Scientist: This site on the SUKH-3 immunity protein, from a Nocardia toxin-antitoxin system, sets methionines and tyrosines among charged side chains. How does a minibinder cover the greasy parts while accommodating the charges?

The target sequence is MSDAEQMGFDIEFDEKTKAFLDWVAPERMESQIRSFLATTVPGIADYDGPWWKPAALTRILDATLELFGDWEAFGAPENHDRADQFVRFLGECCIKQHPGMAWTNEPGTGAPLYFEFGPAVHLIDSGLGETMLSLARELFMENYGPRMVEYSIQKAGEPI

The starting binder is QNFDKTKDDIQALTIPEAREYRQAVYRKLGELLNGEETPAAVKLLRITHGQKSQLNMKLSLAQ

Colleague: We can compare each mutant with the incumbent, the best design so far. The structures are models, and computation alone decides whether a substitution strengthens binding, weakens it or leaves it alone. The binder has 63 residues, so every residue we name above 100 belongs to the target.

Scientist: What does Leu33→Val/Ser60→Leu do?

Colleague: Leu33, in binder helix 2, lies against Arg147, Met148 and Tyr151, with a backbone hydrogen bond to Arg147. Ser60, in helix 3, grazes Thr109 and Thr131. The mutant ranks far lower and has no reliable placement. Valine may lack leucine's reach, or the added leucine may crowd its neighbours.

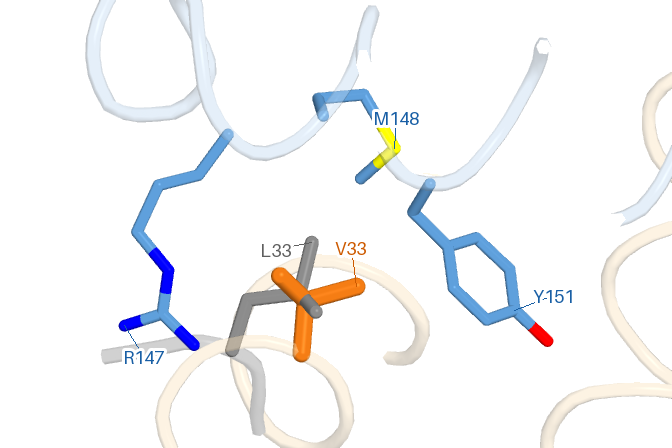
Leu33→Val beside Arg147, Met148 and Tyr151, with the old side chain gray, the new one orange and target residues blue. Dashes in these pictures mark polar contacts in a single prediction; only those that persist from model to model count as bonds in the text.

Scientist: And Asn34→Thr/Lys52→Asn?

Colleague: Asn34 has no lasting contact, while Lys52 forms a salt bridge with Glu138 and a hydrogen bond to Ser152. This is a much poorer predicted binder, of uncertain orientation. A short, neutral asparagine cannot keep that bridge, which plausibly contributes.

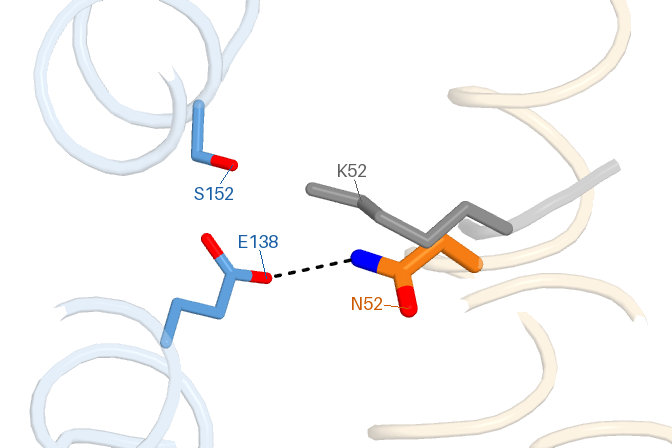
Lys52→Asn with target Glu138 and Ser152.

Scientist: How about Gly30→Met/Leu45→Phe?

Colleague: Gly30 just brushes Tyr144 and Met148, and Leu45 rests on Tyr151. Predicted binding is far weaker, with no trustworthy arrangement to inspect. Both substitutions add bulk where there may be little room.

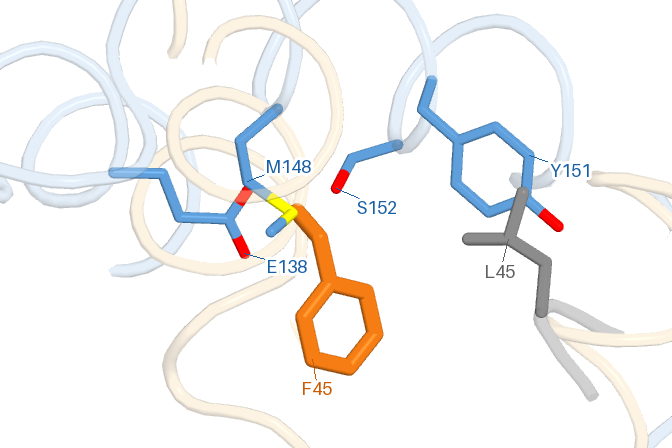
Leu45→Phe overlaid on the incumbent's pose, near target Met148 and Tyr151.

Scientist: What happens with Leu29→Ala/Gly30→Asn?

Colleague: Leu29 covers Met148, which Gly30 also skims. The mutant ranks lower, and its position is unresolved. Alanine may cover too little of the methionine, or asparagine may fit badly in glycine's space.

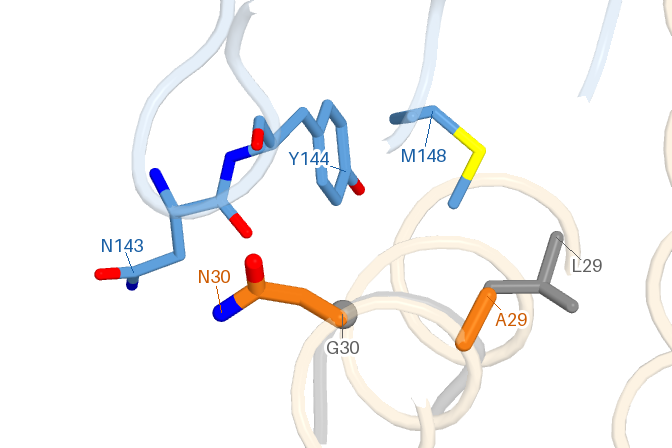
Leu29→Ala/Gly30→Asn with target Asn143, Tyr144 and Met148.

Scientist: And Arg27→Lys/Gln54→Asn?

Colleague: Arg27 has no regular partner, and Gln54 leans on Ile160. The pair is predicted to bind much more weakly. No dependable complex emerges, so contacts cannot explain such a large effect from conservative substitutions.

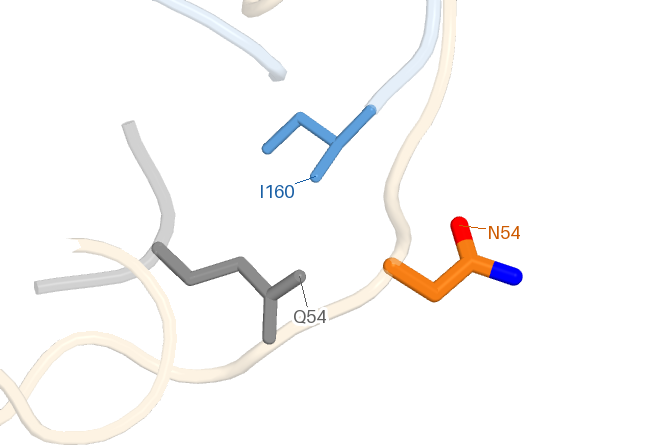
Gln54→Asn superimposed on the incumbent's pose beside target Ile160.

Scientist: Where does Leu29→Asn/Met57→Phe land?

Colleague: Leu29 sits on Met148, and Met57 only just reaches Ile160. This mutant ranks far lower, without a settled binding mode. A polar amide probably suits the methionine poorly, though the rigid phenylalanine could also contribute.

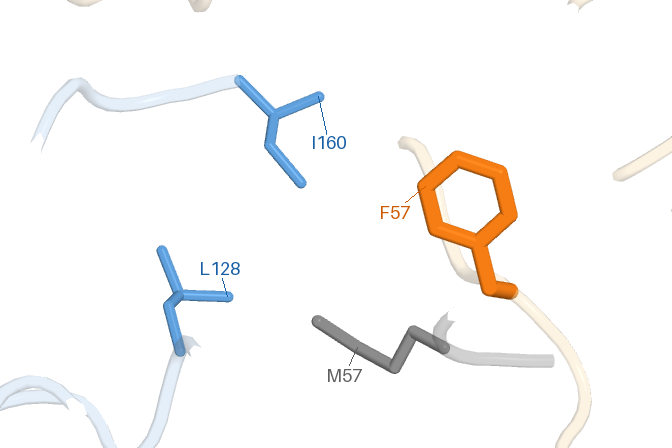
Met57→Phe laid onto the incumbent's pose, with target Leu128 and Ile160.

Scientist: What about Asn34→Ser/Asn56→Arg?

Colleague: Asn34 lacks a steady partner, and Asn56 lightly meets Ser134 and Glu138. The result is a far poorer predicted binder whose placement is unclear. Arginine could in principle pair with glutamate, but here it may crowd Lys52, which already does so.

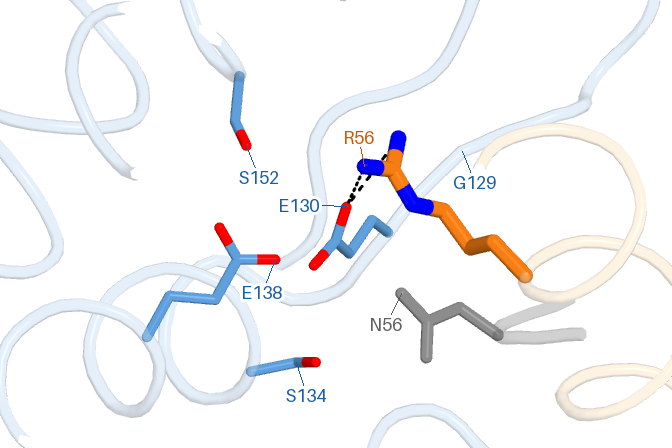
Asn56→Arg among target Glu130, Ser134 and Glu138.

Scientist: And Gly50→Val/Leu61→Arg?

Colleague: Gly50 grazes Ile160, while Leu61 makes no consistent contact. This mutant is predicted to bind far more tightly and becomes the incumbent, carrying both substitutions forward. Val50 nestles against Ile160, and Arg61 forms a salt bridge with Glu106. Met57 also gains contact with Glu106, while Gln54 leaves Ile160. Nonpolar packing and charge pairing may secure helix 3 at separate points, but their shares cannot be separated.

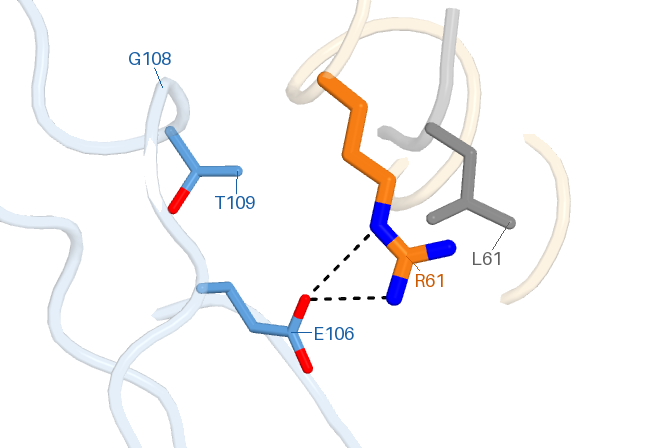
Leu61→Arg with target Glu106, Gly108 and Thr109.

Scientist: How does Leu33→Gln/Arg46→Ile compare?

Colleague: Leu33 touches Arg147, Met148 and Tyr151. Arg46 hydrogen-bonds to the Pro159 backbone, close to the similarly charged Lys155. The mutant ranks far lower. Gln33 keeps only Met148, and Ile46 rests on Lys155. Binder Tyr26 shifts from Met148 to Tyr144, and Ser60 loses its hydrogen bond to Ser134. These losses apparently outweigh any relief of charge repulsion.

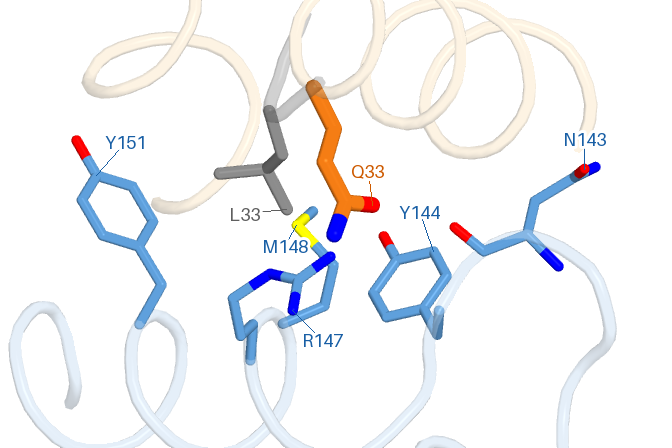
Leu33→Gln with target Tyr144, Arg147, Met148 and Tyr151.

Scientist: What follows from His49→Asp/Gln63→Ala?

Colleague: His49 lies against Tyr151, Ser152 and Lys155, and the terminal Gln63 skims Gly108. Binding is predicted to be much weaker. Asp49 retains only Tyr151, and Ala63 has no stable contact. Binder Ser53 loses its hydrogen bond to Glu130, while Arg22 approaches the positive Arg137. Aspartate probably cannot replace the broad face of histidine's ring.

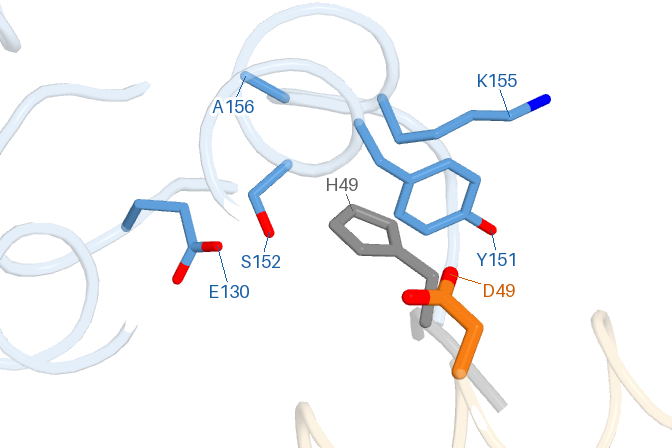
His49→Asp near target Tyr151, Ser152 and Lys155.

Scientist: And Gly30→Ala/Met57→Gln?

Colleague: Gly30 borders Tyr144 and Met148, and Met57 now lies across Glu106 and Thr131. This is a poorer predicted binder. Ala30 gains packing against Tyr144, but Gln57 scarcely reaches Glu106, suggesting that the lost methionine contacts matter more than that gain.

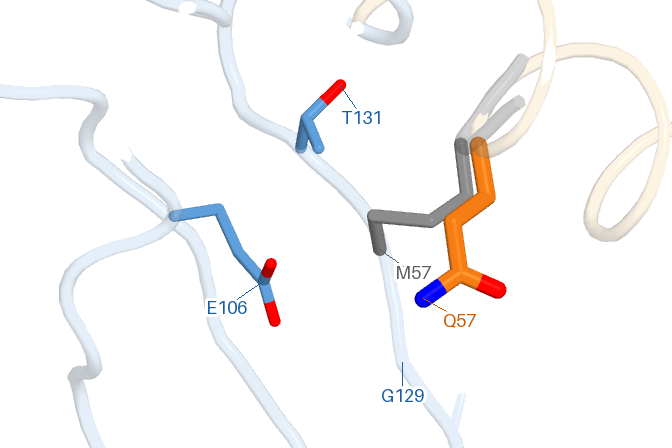
Met57→Gln with target Glu106, Gly129 and Thr131.

Scientist: What of Asn34→Thr/Leu45→Asp?

Colleague: Asn34 brushes Tyr144, and Leu45 covers Tyr151. The mutant ranks far lower and cannot be placed reliably. Burying a carboxylate against an aromatic ring is likely costly, although Thr34 may share the blame.

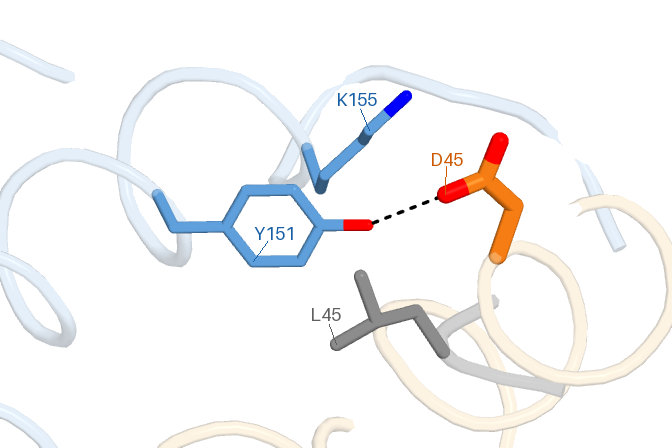
Leu45→Asp beside target Tyr151 and Lys155.

Scientist: How does Leu33→Gln/Ser60→Ala fare?

Colleague: Leu33 spans Arg147, Met148 and Tyr151, while Ser60 touches Thr109 and hydrogen-bonds to Ser134. It is predicted to bind more weakly. Gln33 contacts Tyr151 and makes a backbone hydrogen bond to Arg147, but misses Met148. Ala60 keeps Thr109 and loses the hydrogen bond. Either loss could matter. The drop is smaller than with Leu33→Gln/Arg46→Ile, so the accompanying substitution evidently counts.

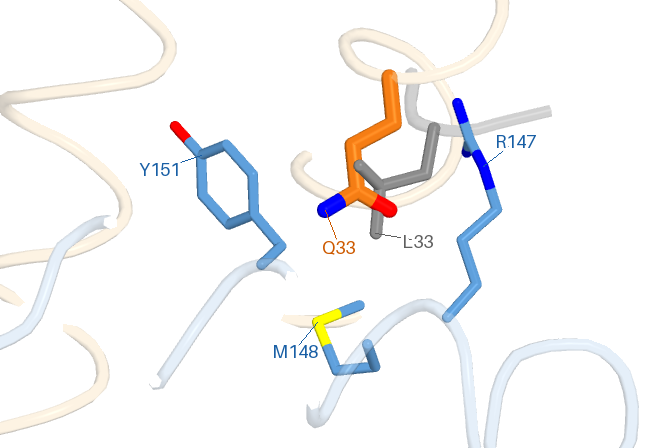
Leu33→Gln against target Arg147, Met148 and Tyr151.

Scientist: And Leu33→Met/Met57→Arg?

Colleague: Leu33 has those same partners, and Met57 rests on Glu106 and Thr131. This one ranks lower. Yet Met33 keeps leucine's partners and adds a backbone hydrogen bond to Arg147, while Arg57 forms a salt bridge with Glu106 and hydrogen-bonds to the Gly127 backbone. The contacts offer no clear explanation, though Arg57 leaves Thr131 and Arg22 moves near Arg137.

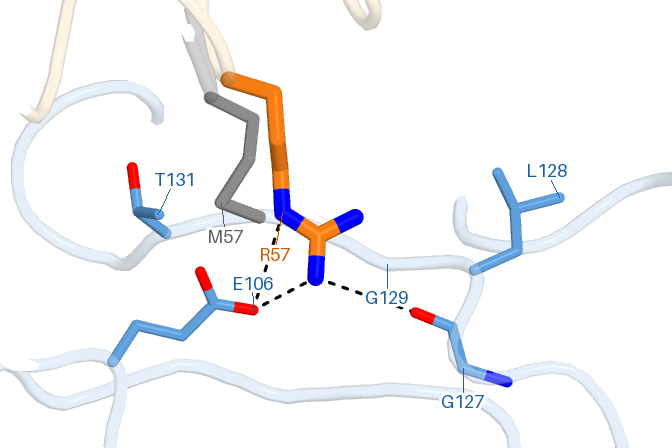
Met57→Arg with target Glu106, Gly127 and Thr131.

Scientist: What about Arg27→Lys/Leu29→Val?

Colleague: Arg27 grazes Tyr144, and Leu29 sits on Met148. The mutant is a better predicted binder, so both substitutions pass into the new incumbent. Lys27 has no persistent contact, Val29 touches both Met148 and Tyr151, and Leu45 gains a backbone hydrogen bond to Tyr151. A compact, nonpolar valine may let the helices settle around the tyrosine, though its effect is not isolated.

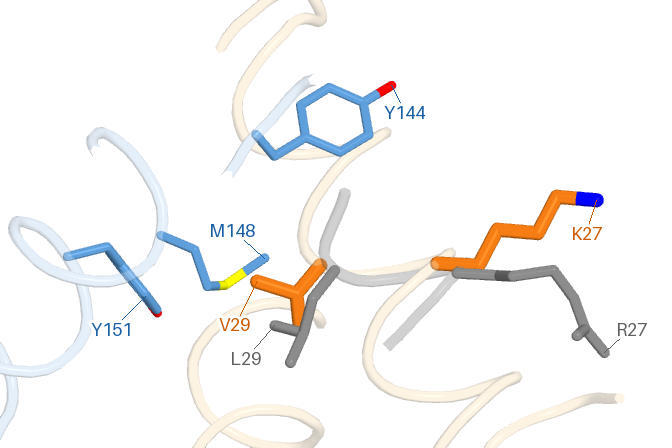
Arg27→Lys/Leu29→Val with target Tyr144, Met148 and Tyr151.

Scientist: And Arg22→Ile/Leu33→Ile?

Colleague: Arg22 lies near the positive Arg137. Leu33 contacts Met148 and Tyr151, and its backbone hydrogen-bonds to Arg147. Predicted binding is far weaker, and the geometry is uncertain. Isoleucine branches nearer the backbone and may fit poorly at 33, or Arg22 may be useful despite its charge.

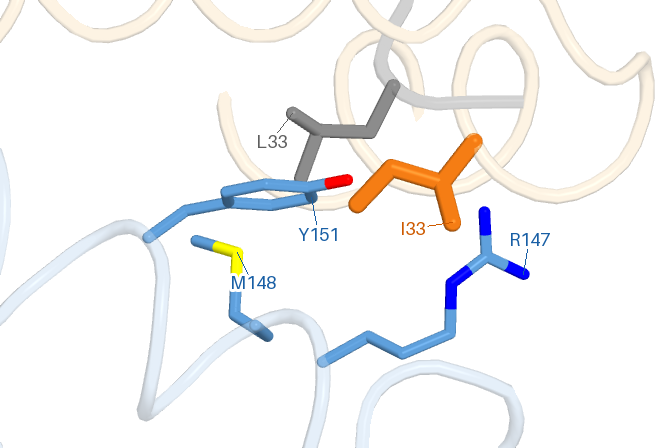
Leu33→Ile beside target Arg147, Met148 and Tyr151.

Scientist: What does Leu33→Tyr/Leu45→Tyr give?

Colleague: Both leucines lie against Tyr151, and Leu33 also meets Met148 and Arg147. The mutant ranks much lower, with no convincing docked arrangement. Two added rings probably overfill the space around the target's tyrosine.

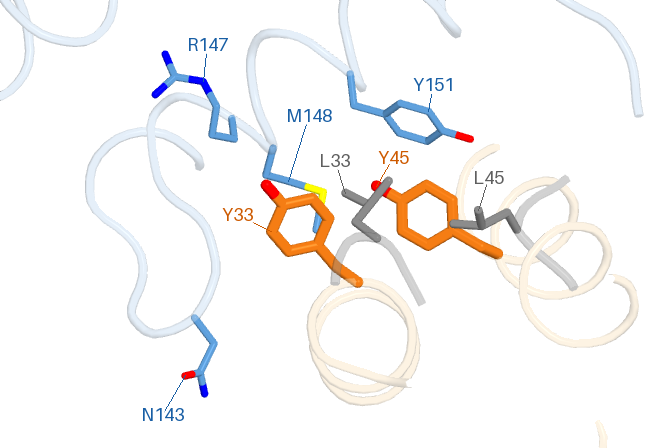
Leu33→Tyr/Leu45→Tyr with target Arg147, Met148 and Tyr151.

Scientist: How about Arg46→Glu/Ser60→Pro?

Colleague: Arg46 now only skims Tyr151 and Ile160. Ser60 touches Thr109 and hydrogen-bonds to Thr131 and Ser134. This is a far poorer predicted binder, and its contacts cannot be assigned. Proline removes the hydroxyl and may distort helix 3, while the charge reversal could add its own cost.

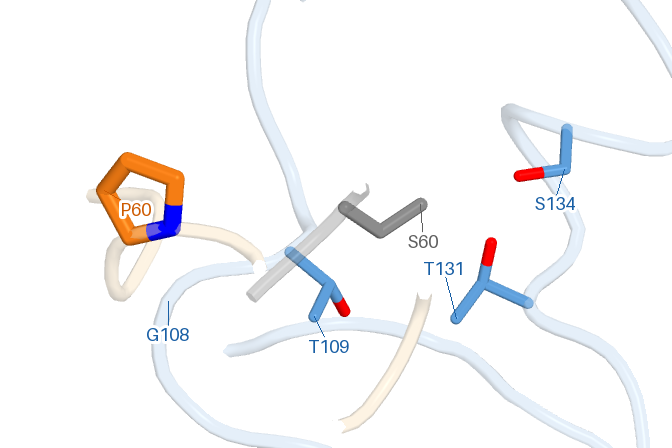
Ser60→Pro overlaid on the incumbent's pose, with target Thr109, Thr131 and Ser134.

Scientist: And Leu45→Val/Arg46→Pro?

Colleague: Leu45 holds Tyr151 through packing and a backbone hydrogen bond, while Arg46 brushes Tyr151 and Ile160. The mutant is predicted to bind far more weakly, with no well-defined complex. Valine shortens the reach and proline lacks a backbone amide hydrogen, so both packing and helix shape may suffer.

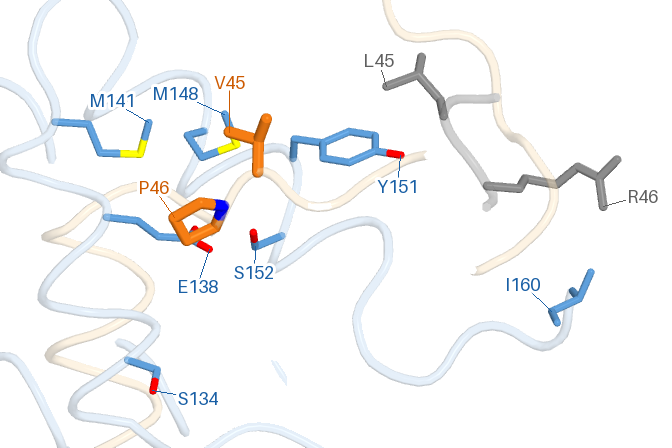
Leu45→Val/Arg46→Pro superimposed on the incumbent's pose, with target Met148, Tyr151 and Ile160.

Scientist: Which design ranks highest overall?

Colleague: The one carrying Arg27→Lys/Leu29→Val/Gly50→Val/Leu61→Arg. It ranks far higher than the start, and its interface is predicted with confidence.

Its sequence is QNFDKTKDDIQALTIPEAREYRQAVYKKVGELLNGEETPAAVKLLRITHVQKSQLNMKLSRAQ

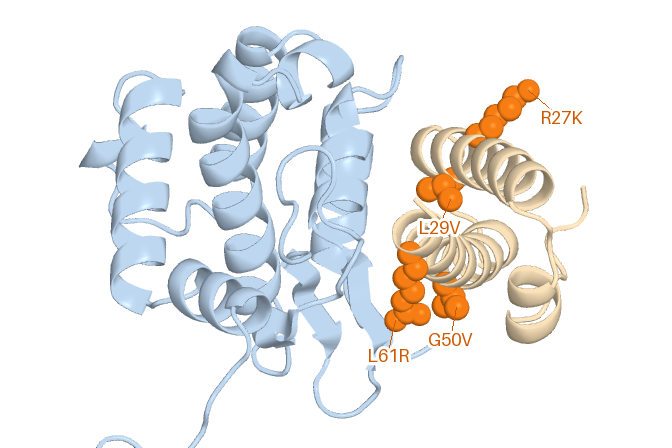
The whole final complex, with the target pale blue, the binder pale orange and side chains that differ from the start as orange spheres.

Scientist: So what does this target want from a binder?

Colleague: The predictions favor closely fitted nonpolar side chains over target Met148 and Tyr151: valine at binder position 29 and leucines at 33 and 45. Binder His49 lays its ring against Tyr151 and Lys155, and Val50 covers Ile160. Binder Tyr26, which no mutant varies, contacts Met141 and Met148 and hydrogen-bonds to Glu138.

Along helix 3, they favor positive charges facing target glutamates, with Lys52 at Glu138 and Arg61 at Glu106. Small hydroxyl groups supply hydrogen bonds, from Ser53 to Glu130 and from Ser60 to Thr131 and Ser134, while Met57 lies across Glu106 and Thr131.

They disfavor polar or aromatic replacements for the core leucines, valine or isoleucine at 33, anything larger than glycine at 30, loss of the Lys52 charge, and proline in helix 3. An extra modelled salt bridge, as with Arg57, does not ensure a higher rank. Because every mutant changes two residues, each single-position preference remains an inference.